# Tuning a minibinder against a Lactobacillus McbB family protein

The target is a McbB family protein from Lactobacillus, and the sequence used here may represent a single domain. Its binding site combines strands bearing hydrophobic side chains with neighboring loops and a largely polar patch of helix.

Target sequence: MKVYLIPQFVILNEDSNNAVIQNKNGISQLTDKGIIDFFNKLDQLHKNKVTEKFIENFFGSVQYESVVNFLLTSQLIEREKNIDSKYKRSVVFINSSKIYETVKKFV

Starting binder, a helical design of 73 residues: SIQEFLEKLPLQEFIEAMKILYEKLGGQMTPEEREKFEKLLERVERLSDDFFEQARPNIAAALMRIVNPVMSR

The two are predicted to dock like this:
Amino acid sequence: MKVYLIPQFVILNEDSNNAVIQNKNGISQLTDKGIIDFFNKLDQLHKNKVTEKFIENFFGSVQYESVVNFLLTSQLIEREKNIDSKYKRSVVFINSSKIYETVKKFV
Amino acid sequence: SIQEFLEKLPLQEFIEAMKILYEKLGGQMTPEEREKFEKLLERVERLSDDFFEQARPNIAAALMRIVNPVMSR
């Protein structure tokens, strides 16, 4: 099951038909009530990630793929990084200042 | 200006400034203005320092859009 990351965001202005959202990637103006409601729901629930099923349940099976594509293109959501990225971070941690010298001894 | 002052504050001082503004101006706000202010404060209180520093000019502008009408009445 796909999981999407929700970069931290702040809703700068909103009414029923217009919202301005800023995240680390920039500022987006949203004019679709459904998408505005979605971000208000994320804000209320303090979510930093959601499943594809959560998005499908919110937008319905017909439209949710188009919404996911829009959110990815707009950089309002991100694909979860693969396990290689997490695994590489663990290896780099082993090379930190104190452990690096010990590991270097074996290589 | 108060906006220029706000744009230089670290996150925790910005939060305290918002609370002071709300204490001083909240009684003069409409229910709609109070709701907008309270929502913005709650959102700011949850931000990391790093993201806040990036968003601070726009957050300050958003805050001023709420408080300027109140102060001008």
């Amino acid at each position: 099951m796909k999981v999407y990351l929700i970069p931290q965001f702040v809703i700068l202005n909103e009414d029923s038909n217009n919202a301005v959202i800023q995240n680390k990637n920039g500022i987006s103006q949203l004019t679709d009530k459904g998408i505005i409601d979605f971000f208000n729901k994320l804000d209320q629930l303090h979510k930093n990630k959601v499943t594809e099923k959560f998005i499908e349940n919110f937008f319905g099976s017909v439209q949710y793929e188009s919404v996911v594509n829009f959110l990815l293109t707009s950089q309002l959501i991100e694909r979860e990084k693969n396990i290689d990225s997490k695994y590489k971070r663990s290896v780099v941690f082993i090379n930190s200042s104190k452990i690096y010298e010990t590991v270097k001894k074996f290589v | 200006s108060i906006q220029e002052f706000l744009e230089k504050l670290p996150l925790q001082e910005f939060i305290e400034a918002m609370k002071i503004l709300y204490e001083k101006l909240g009684g003069q706000m409409t229910p709609e203005e109070r709701e907008k202010f309270e929502k913005l404060l709650e959102r700011v209180e949850r931000l990391s320092d790093d993201f806040f520093e990036q968003a601070r000019p726009n957050i300050a502008a958003a805050l001023m859009r709420i408080v300027n009408p109140v102060m001008s009445r």

All structures and outcomes described here are computed predictions, and no affinity has been measured. Each mutant is made from, and compared with, the best design so far, called the parent.

## 1. Leu47→Glu and Gln54→Trp

Binder Leu47, in the loop between helices 3 and 4, rests against target Gln8. Gln54, in helix 4, touches target Lys24 and hydrogen-bonds to its backbone.

The mutant underperforms badly in silico and is dropped. It has no reliable placement on the target, so new contacts cannot be assigned. A charge at 47 may spoil packing, or tryptophan may be too bulky at 54.

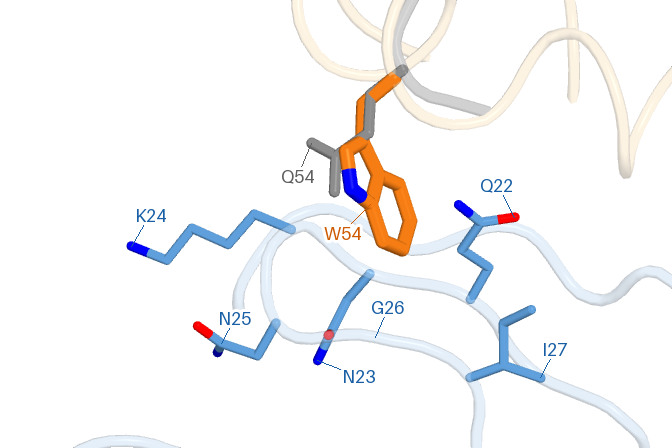
Gln54→Trp near target Gln22, Asn23 and Lys24, with the old side chain gray, the new one orange and target residues blue. In every panel, a dashed line is a polar contact in that particular model; the text counts only contacts that most of the models share.

## 2. Arg43→Lys and Ala55→Trp

From binder helix 3, Arg43 contacts target Ile11 and forms salt bridges with Glu14 and Asp43. Ala55, in helix 4, only grazes target Val10 and Gln22.

The calculation strongly disfavors the pair, and the parent stays. No dependable complex emerges. Lysine keeps the charge but lacks arginine's broad hydrogen-bonding group, while tryptophan may not fit where alanine sat; either could be responsible.

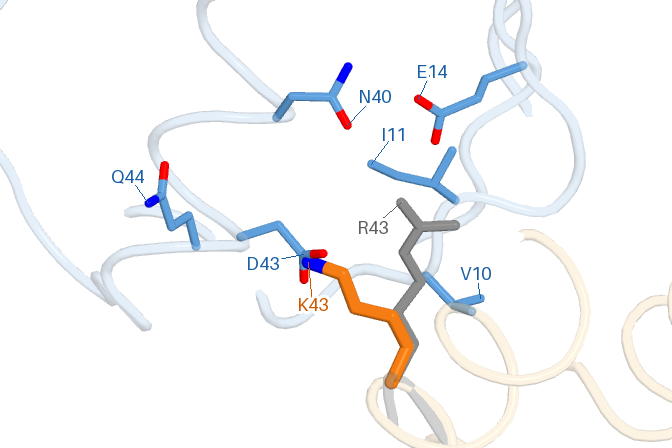
Arg43→Lys with target Ile11, Glu14 and Asp43.

## 3. Phe51→Ile and Arg65→His

Both changes lie in binder helix 4. Phe51 nestles among target Gln8, Phe9, Val10, Gln22, Asn23 and Lys24, whereas Arg65 just brushes target Leu12 and Asn13.

The modelled interface deteriorates, so neither change is kept. Ile51 reaches only Gln8 and Asn23, and His65 has no stable partner. Binder Ala55 gains contact with Gln22, but Asn58 and Ile59 lose their packing on target Leu12 and Val10. Isoleucine probably cannot span the surface that the aromatic ring covers.

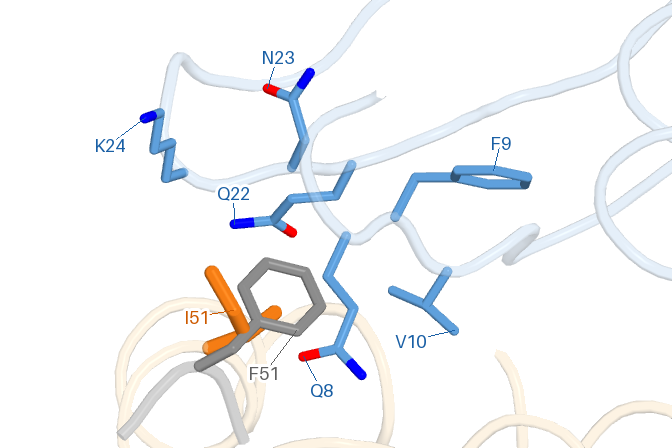
Phe51→Ile among target Gln8 to Val10 and Gln22 to Lys24.

## 4. Arg46→Ser and Arg65→Glu

Arg46, at the end of binder helix 3, makes a salt bridge with target Asp43, leans on His46 and hydrogen-bonds through its backbone to Gln8. Binder Arg65 lies at the fringe, by target Leu12 and Asn13.

This mutant underperforms the parent in silico and is set aside. Ser46 keeps only the backbone bond, and Glu65 makes no lasting contact. Binder Lys39 engages target Glu14 and Asn40, while Arg43 trades Ile11 and Glu14 for the target's Phe9 backbone. These gains may not make up for losing a large side chain beside His46.

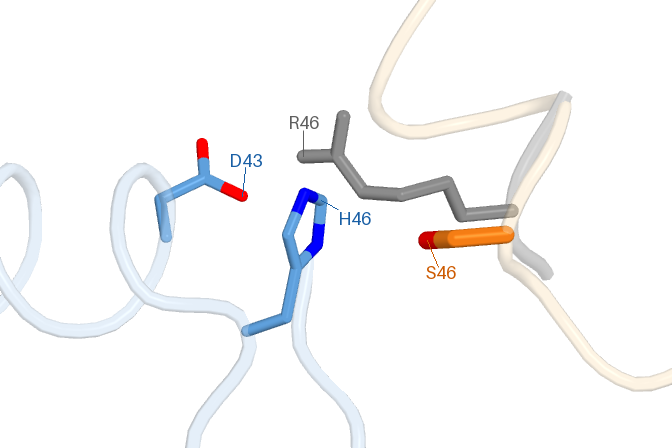
Arg46→Ser beside target Asp43 and His46.

## 5. Ser48→Leu and Ala62→Trp

Ser48, in the binder loop, hydrogen-bonds to target Gln8 through both backbone and side chain. Ala62, in helix 4, sits against target Leu12.

Together the changes are predicted to be very harmful, and both are discarded. The binder's position becomes uncertain. Leucine cannot replace serine's side-chain hydrogen bond, and tryptophan plausibly crowds Leu12.

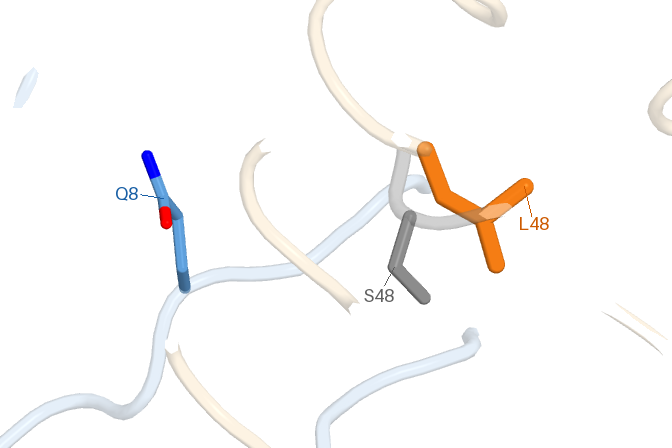
Ser48→Leu next to target Gln8.

## 6. Gly26→Glu and Ser48→Thr

Gly26, in binder helix 2, has no regular contact with the target. Ser48 supplies the loop's hydrogen bonds to target Gln8.

The modelled interface improves, and this mutant becomes the parent. Thr48 retains only the backbone bond, and Glu26 stays out of the interface. Binder Arg46 loses its bond to Gln8, and Gln54 its packing on target Lys24. The contacts do not explain the gain. Glutamate favors helices more than glycine does and might steady the fold, but its effect is not isolated.

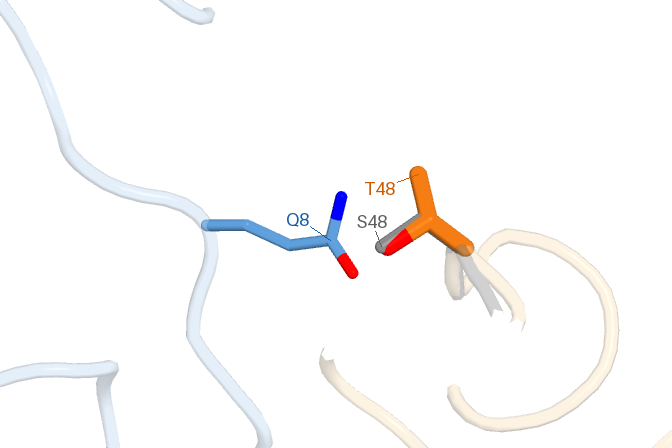
Ser48→Thr next to target Gln8.

## 7. Leu47→Arg and Gln54→Asn

In this parent, binder Leu47 lies against target Gln8 and Val10, and Gln54 bonds to the backbone of target Lys24.

The calculation heavily disfavors the mutant, leaving the parent in place. The binder shifts, with Arg47 bonding to the target's Phe9 backbone and pairing with Asp43. The shorter Asn54 scarcely reaches Gln22, Asn23 or Lys24. New polar contacts apparently do not compensate for leucine's packing and glutamine's reach.

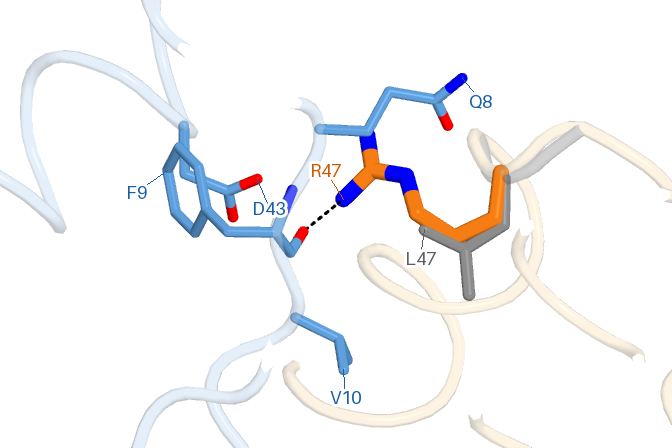
Leu47→Arg with target Gln8, Phe9, Val10 and Asp43.

## 8. Ile20→Leu and Arg46→Tyr

Ile20, in binder helix 2, makes no steady contact across the interface. Arg46 pairs with target Asp43 and both touches and hydrogen-bonds to His46.

The mutant outperforms its parent in silico, and both changes carry forward. Tyr46 lies against His46 and restores the backbone bond to target Gln8, while Leu20 remains uninvolved. Binder Glu42 now bonds to His46, and Lys39 engages target Glu14 and Asn40 as Arg43 releases Ile11 and Glu14.

Serine at 46 came with a similar rearrangement but lost the His46 packing. The comparison suggests that covering His46 matters more than a positive charge here, although each mutant carries a second change.

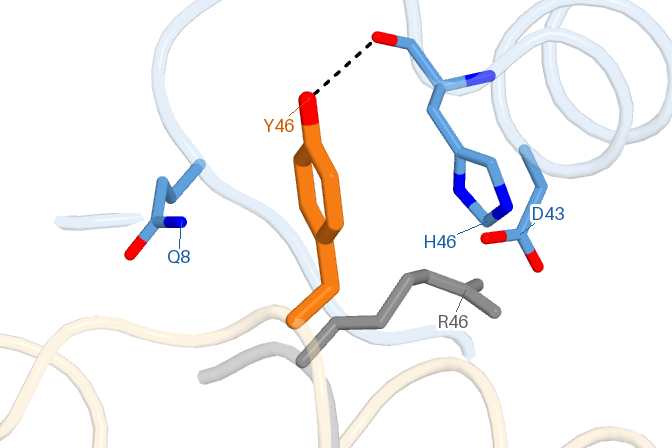
Arg46→Tyr with target Gln8, Asp43 and His46.

## 9. Glu42→Met and Leu47→Ala

Glu42, in binder helix 3, touches and hydrogen-bonds to target His46. Leu47 contacts target Gln8.

The modelled interface deteriorates sharply, and the parent is retained. Met42 still touches His46 without the hydrogen bond, and Ala47 hardly meets Gln8. The binder moves, so that Arg43 exchanges target Phe9 for Ile11 and Phe51 leaves Lys24. Losing a polar anchor, loop bulk or both probably allows the slip.

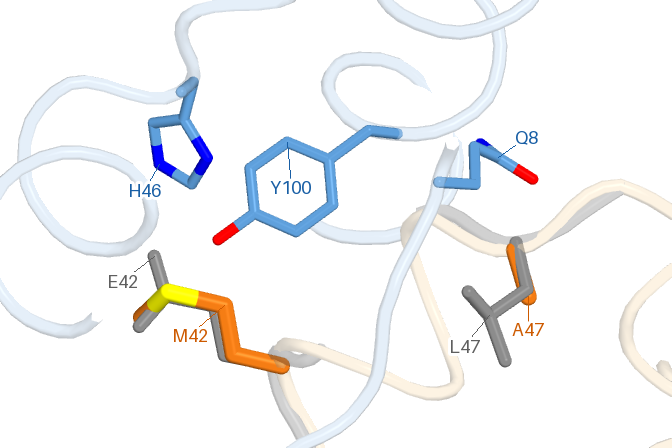
Glu42→Met and Leu47→Ala with target Gln8, His46 and Tyr100.

## 10. Asn58→Pro and Arg65→His

Within binder helix 4, Asn58 rests on target Leu12 and hydrogen-bonds to Gln22. Arg65 skims target Leu12 and Asn13.

This combination is predicted to be highly harmful and is not kept. Pro58 touches target Leu12, Gln22 and Ile27 but forms no hydrogen bond, and His65 has no consistent partner. Binder Arg43 regains Ile11 and Glu14, while Lys39 loses target Asn40 and Glu42 loses His46. Proline lacks a backbone amide hydrogen and may distort the helix.

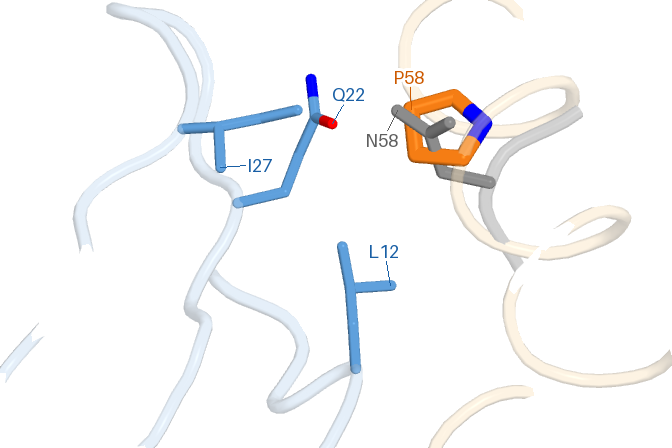
Asn58→Pro with target Leu12, Gln22 and Ile27.

## 11. Lys36→Asn and Ile59→Phe

Binder Lys36, in helix 3, has no persistent target contact. Ile59, in helix 4, packs against target Val10.

In silico the mutant falls far below the parent, which stays. No trustworthy binding arrangement is found. A rigid ring may be too large for the space over Val10, though asparagine could also weaken helix 3.

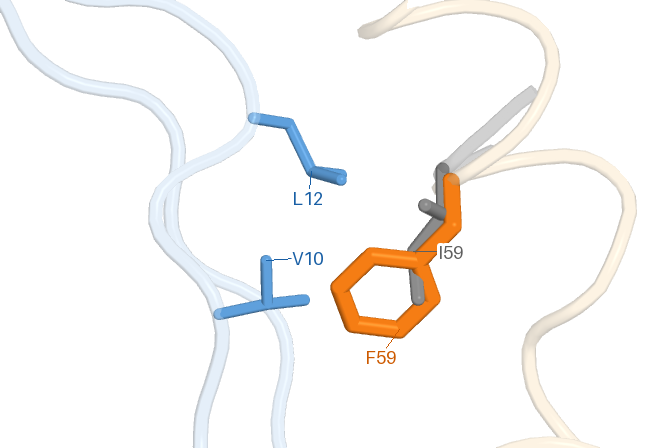
Ile59→Phe near target Val10 and Leu12.

## 12. Tyr46→Phe and Phe51→Trp

Binder Tyr46 covers target His46 and bonds through its backbone to Gln8. Phe51 bridges the target segments Gln8 to Val10 and Gln22 to Lys24.

The pair is strongly disfavored by the calculation and is abandoned. Although both positions remain aromatic, the binder cannot be placed with confidence. Tryptophan may fit poorly at 51, but a role for the missing tyrosine hydroxyl cannot be excluded.

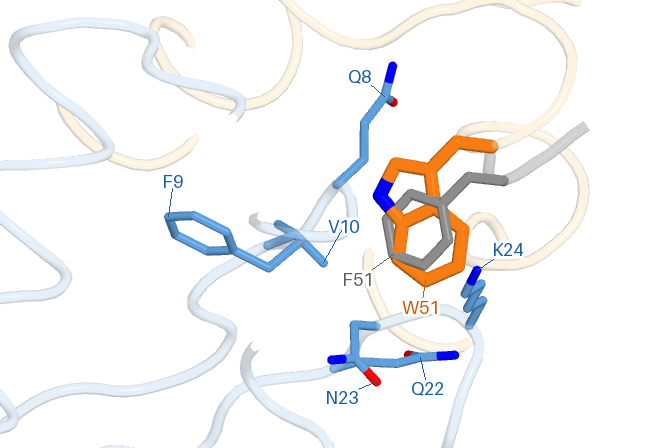
Phe51→Trp among target Gln8 to Val10 and Gln22 to Lys24.

## 13. Glu42→Asp and Thr48→Asp

Binder Glu42 touches and bonds to target His46. In the current parent, Thr48 lies against target Gln8 and bonds to it through both backbone and side chain.

The changes are predicted to be helpful, making this mutant the parent. Asp42 keeps the hydrogen bond to His46 without the packing, and Asp48 keeps the backbone bond and packing at Gln8. Neither gains a contact that explains the result. Aspartate often stabilizes the start of a helix, and might do so here just ahead of helix 4.

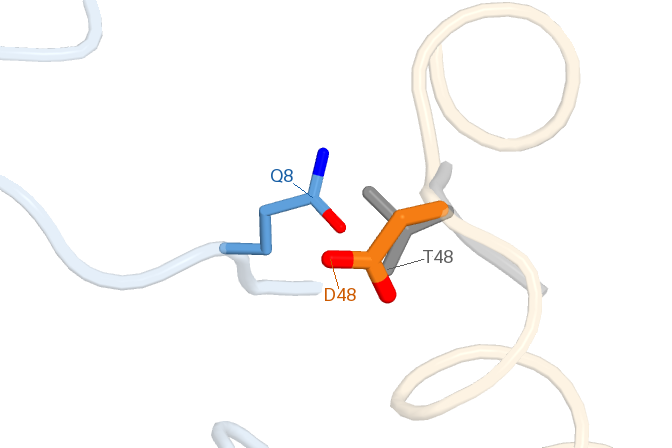
Thr48→Asp next to target Gln8.

## 14. Phe51→Ile and Arg65→His

These changes recur on a different parent. Binder Phe51 has its usual contacts, from target Gln8 to Val10 and Gln22 to Lys24, but Arg65 now hydrogen-bonds to the backbone of target Leu12.

The modelled interface deteriorates greatly, and the mutant is dropped. Ile51 again reaches only Gln8 and Asn23, and His65 disengages. As the binder shifts, Ala55 meets target Gln22, while Lys39 loses Asn40 and Arg43 loses Phe9. The penalty may be larger this time partly because Arg65 has a bond to lose.

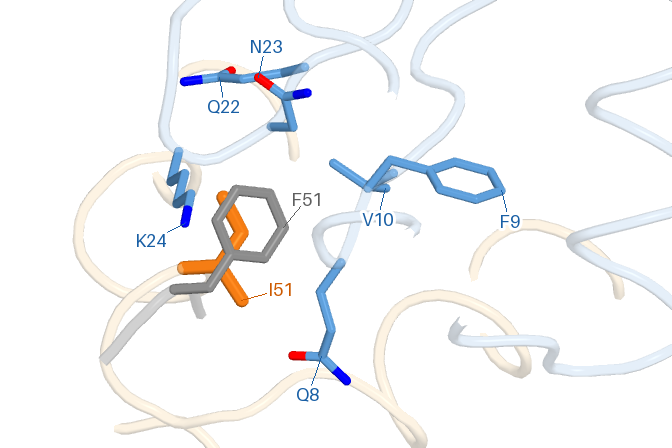
Phe51→Ile with target Gln8 to Val10 and Gln22 to Lys24.

## 15. Lys39→Leu and Asn58→Gly

Lys39, in binder helix 3, forms a salt bridge with target Glu14 and a hydrogen bond with Asn40. Asn58 touches target Leu12 and bonds to Gln22.

The mutant underperforms by a wide margin in silico and goes no further. Leu39 loses both partners, and Gly58 only grazes Leu12. In the displaced binder, Arg43 moves from target Phe9 to Ile11 and Asn40, and Asp48 stops packing on Gln8. Removing polar anchors from both helices is a likely cause, and glycine may also loosen helix 4.

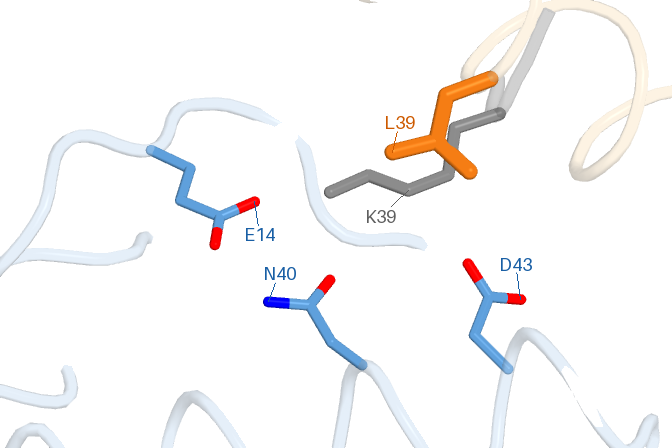
Lys39→Leu with target Glu14, Asn40 and Asp43.

## 16. Phe51→Trp and Arg65→His

Binder Phe51 spans target Gln8 to Val10 and Gln22 to Lys24, while Arg65 holds the backbone of target Leu12.

The calculation strongly disfavors this mutant, so the parent stands. Trp51 keeps most of the packing and adds a hydrogen bond to Gln8, but leaves Lys24. His65 loses the Leu12 bond. A poorer ring fit and the lost bond are both plausible causes, and this pair cannot separate them.

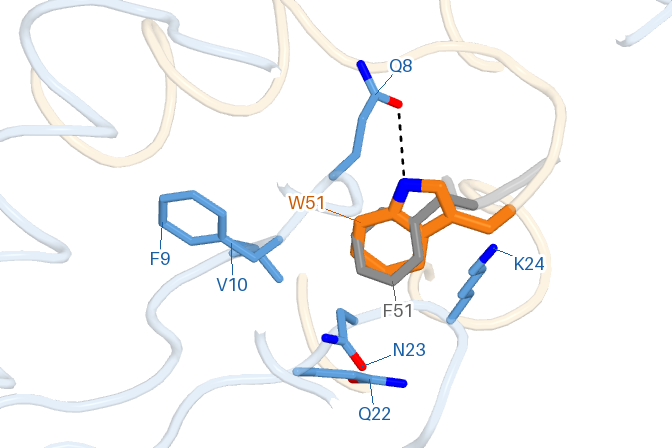
Phe51→Trp with target Gln8 to Val10 and Gln22 to Lys24.

## What the target wants from a binder

The best design is mutant 13, which far outperforms the start in silico and has a confidently predicted interface. Relative to the start, it carries Ile20→Leu, Gly26→Glu, Glu42→Asp, Arg46→Tyr and Ser48→Asp.

Final sequence: SIQEFLEKLPLQEFIEAMKLLYEKLEGQMTPEEREKFEKLLDRVEYLDDDFFEQARPNIAAALMRIVNPVMSR

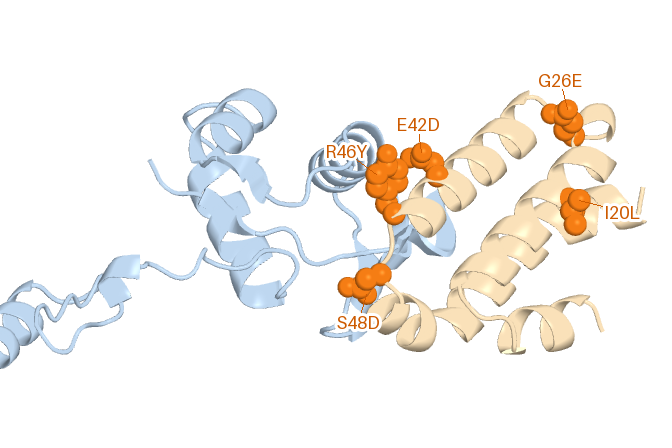
The whole final complex, with the target pale blue, the binder pale orange and side chains that differ from the start as orange spheres.

Because every mutant carries paired changes, preferences at single positions are inferences. Along binder helix 3, the predictions favor polar partners for the target: Lys39 for Glu14 and Asn40, Arg43 for Asp43 and the Phe9 backbone, and Asp42 with the Tyr46 ring for His46. In the binder loop, they favor leucine at 47 and a small polar or acidic residue at 48, both against target Gln8.

On helix 4, the predictions favor phenylalanine at 51, which makes the broadest contact, and modest aliphatic side chains at 59 and 62 over target Val10 and Leu12. Binder Gln54, Asn58 and Arg65 flank this packing with hydrogen bonds to target Lys24, Gln22 and Leu12, respectively.

The calculation disfavors mutants that resize the residue at 51, put bulky aromatics at 54, 55, 59 or 62, or place proline or glycine at 58. It also disfavors those that shrink or charge position 47, cut position 46 down to serine, or make positions 39, 42 or 48 hydrophobic.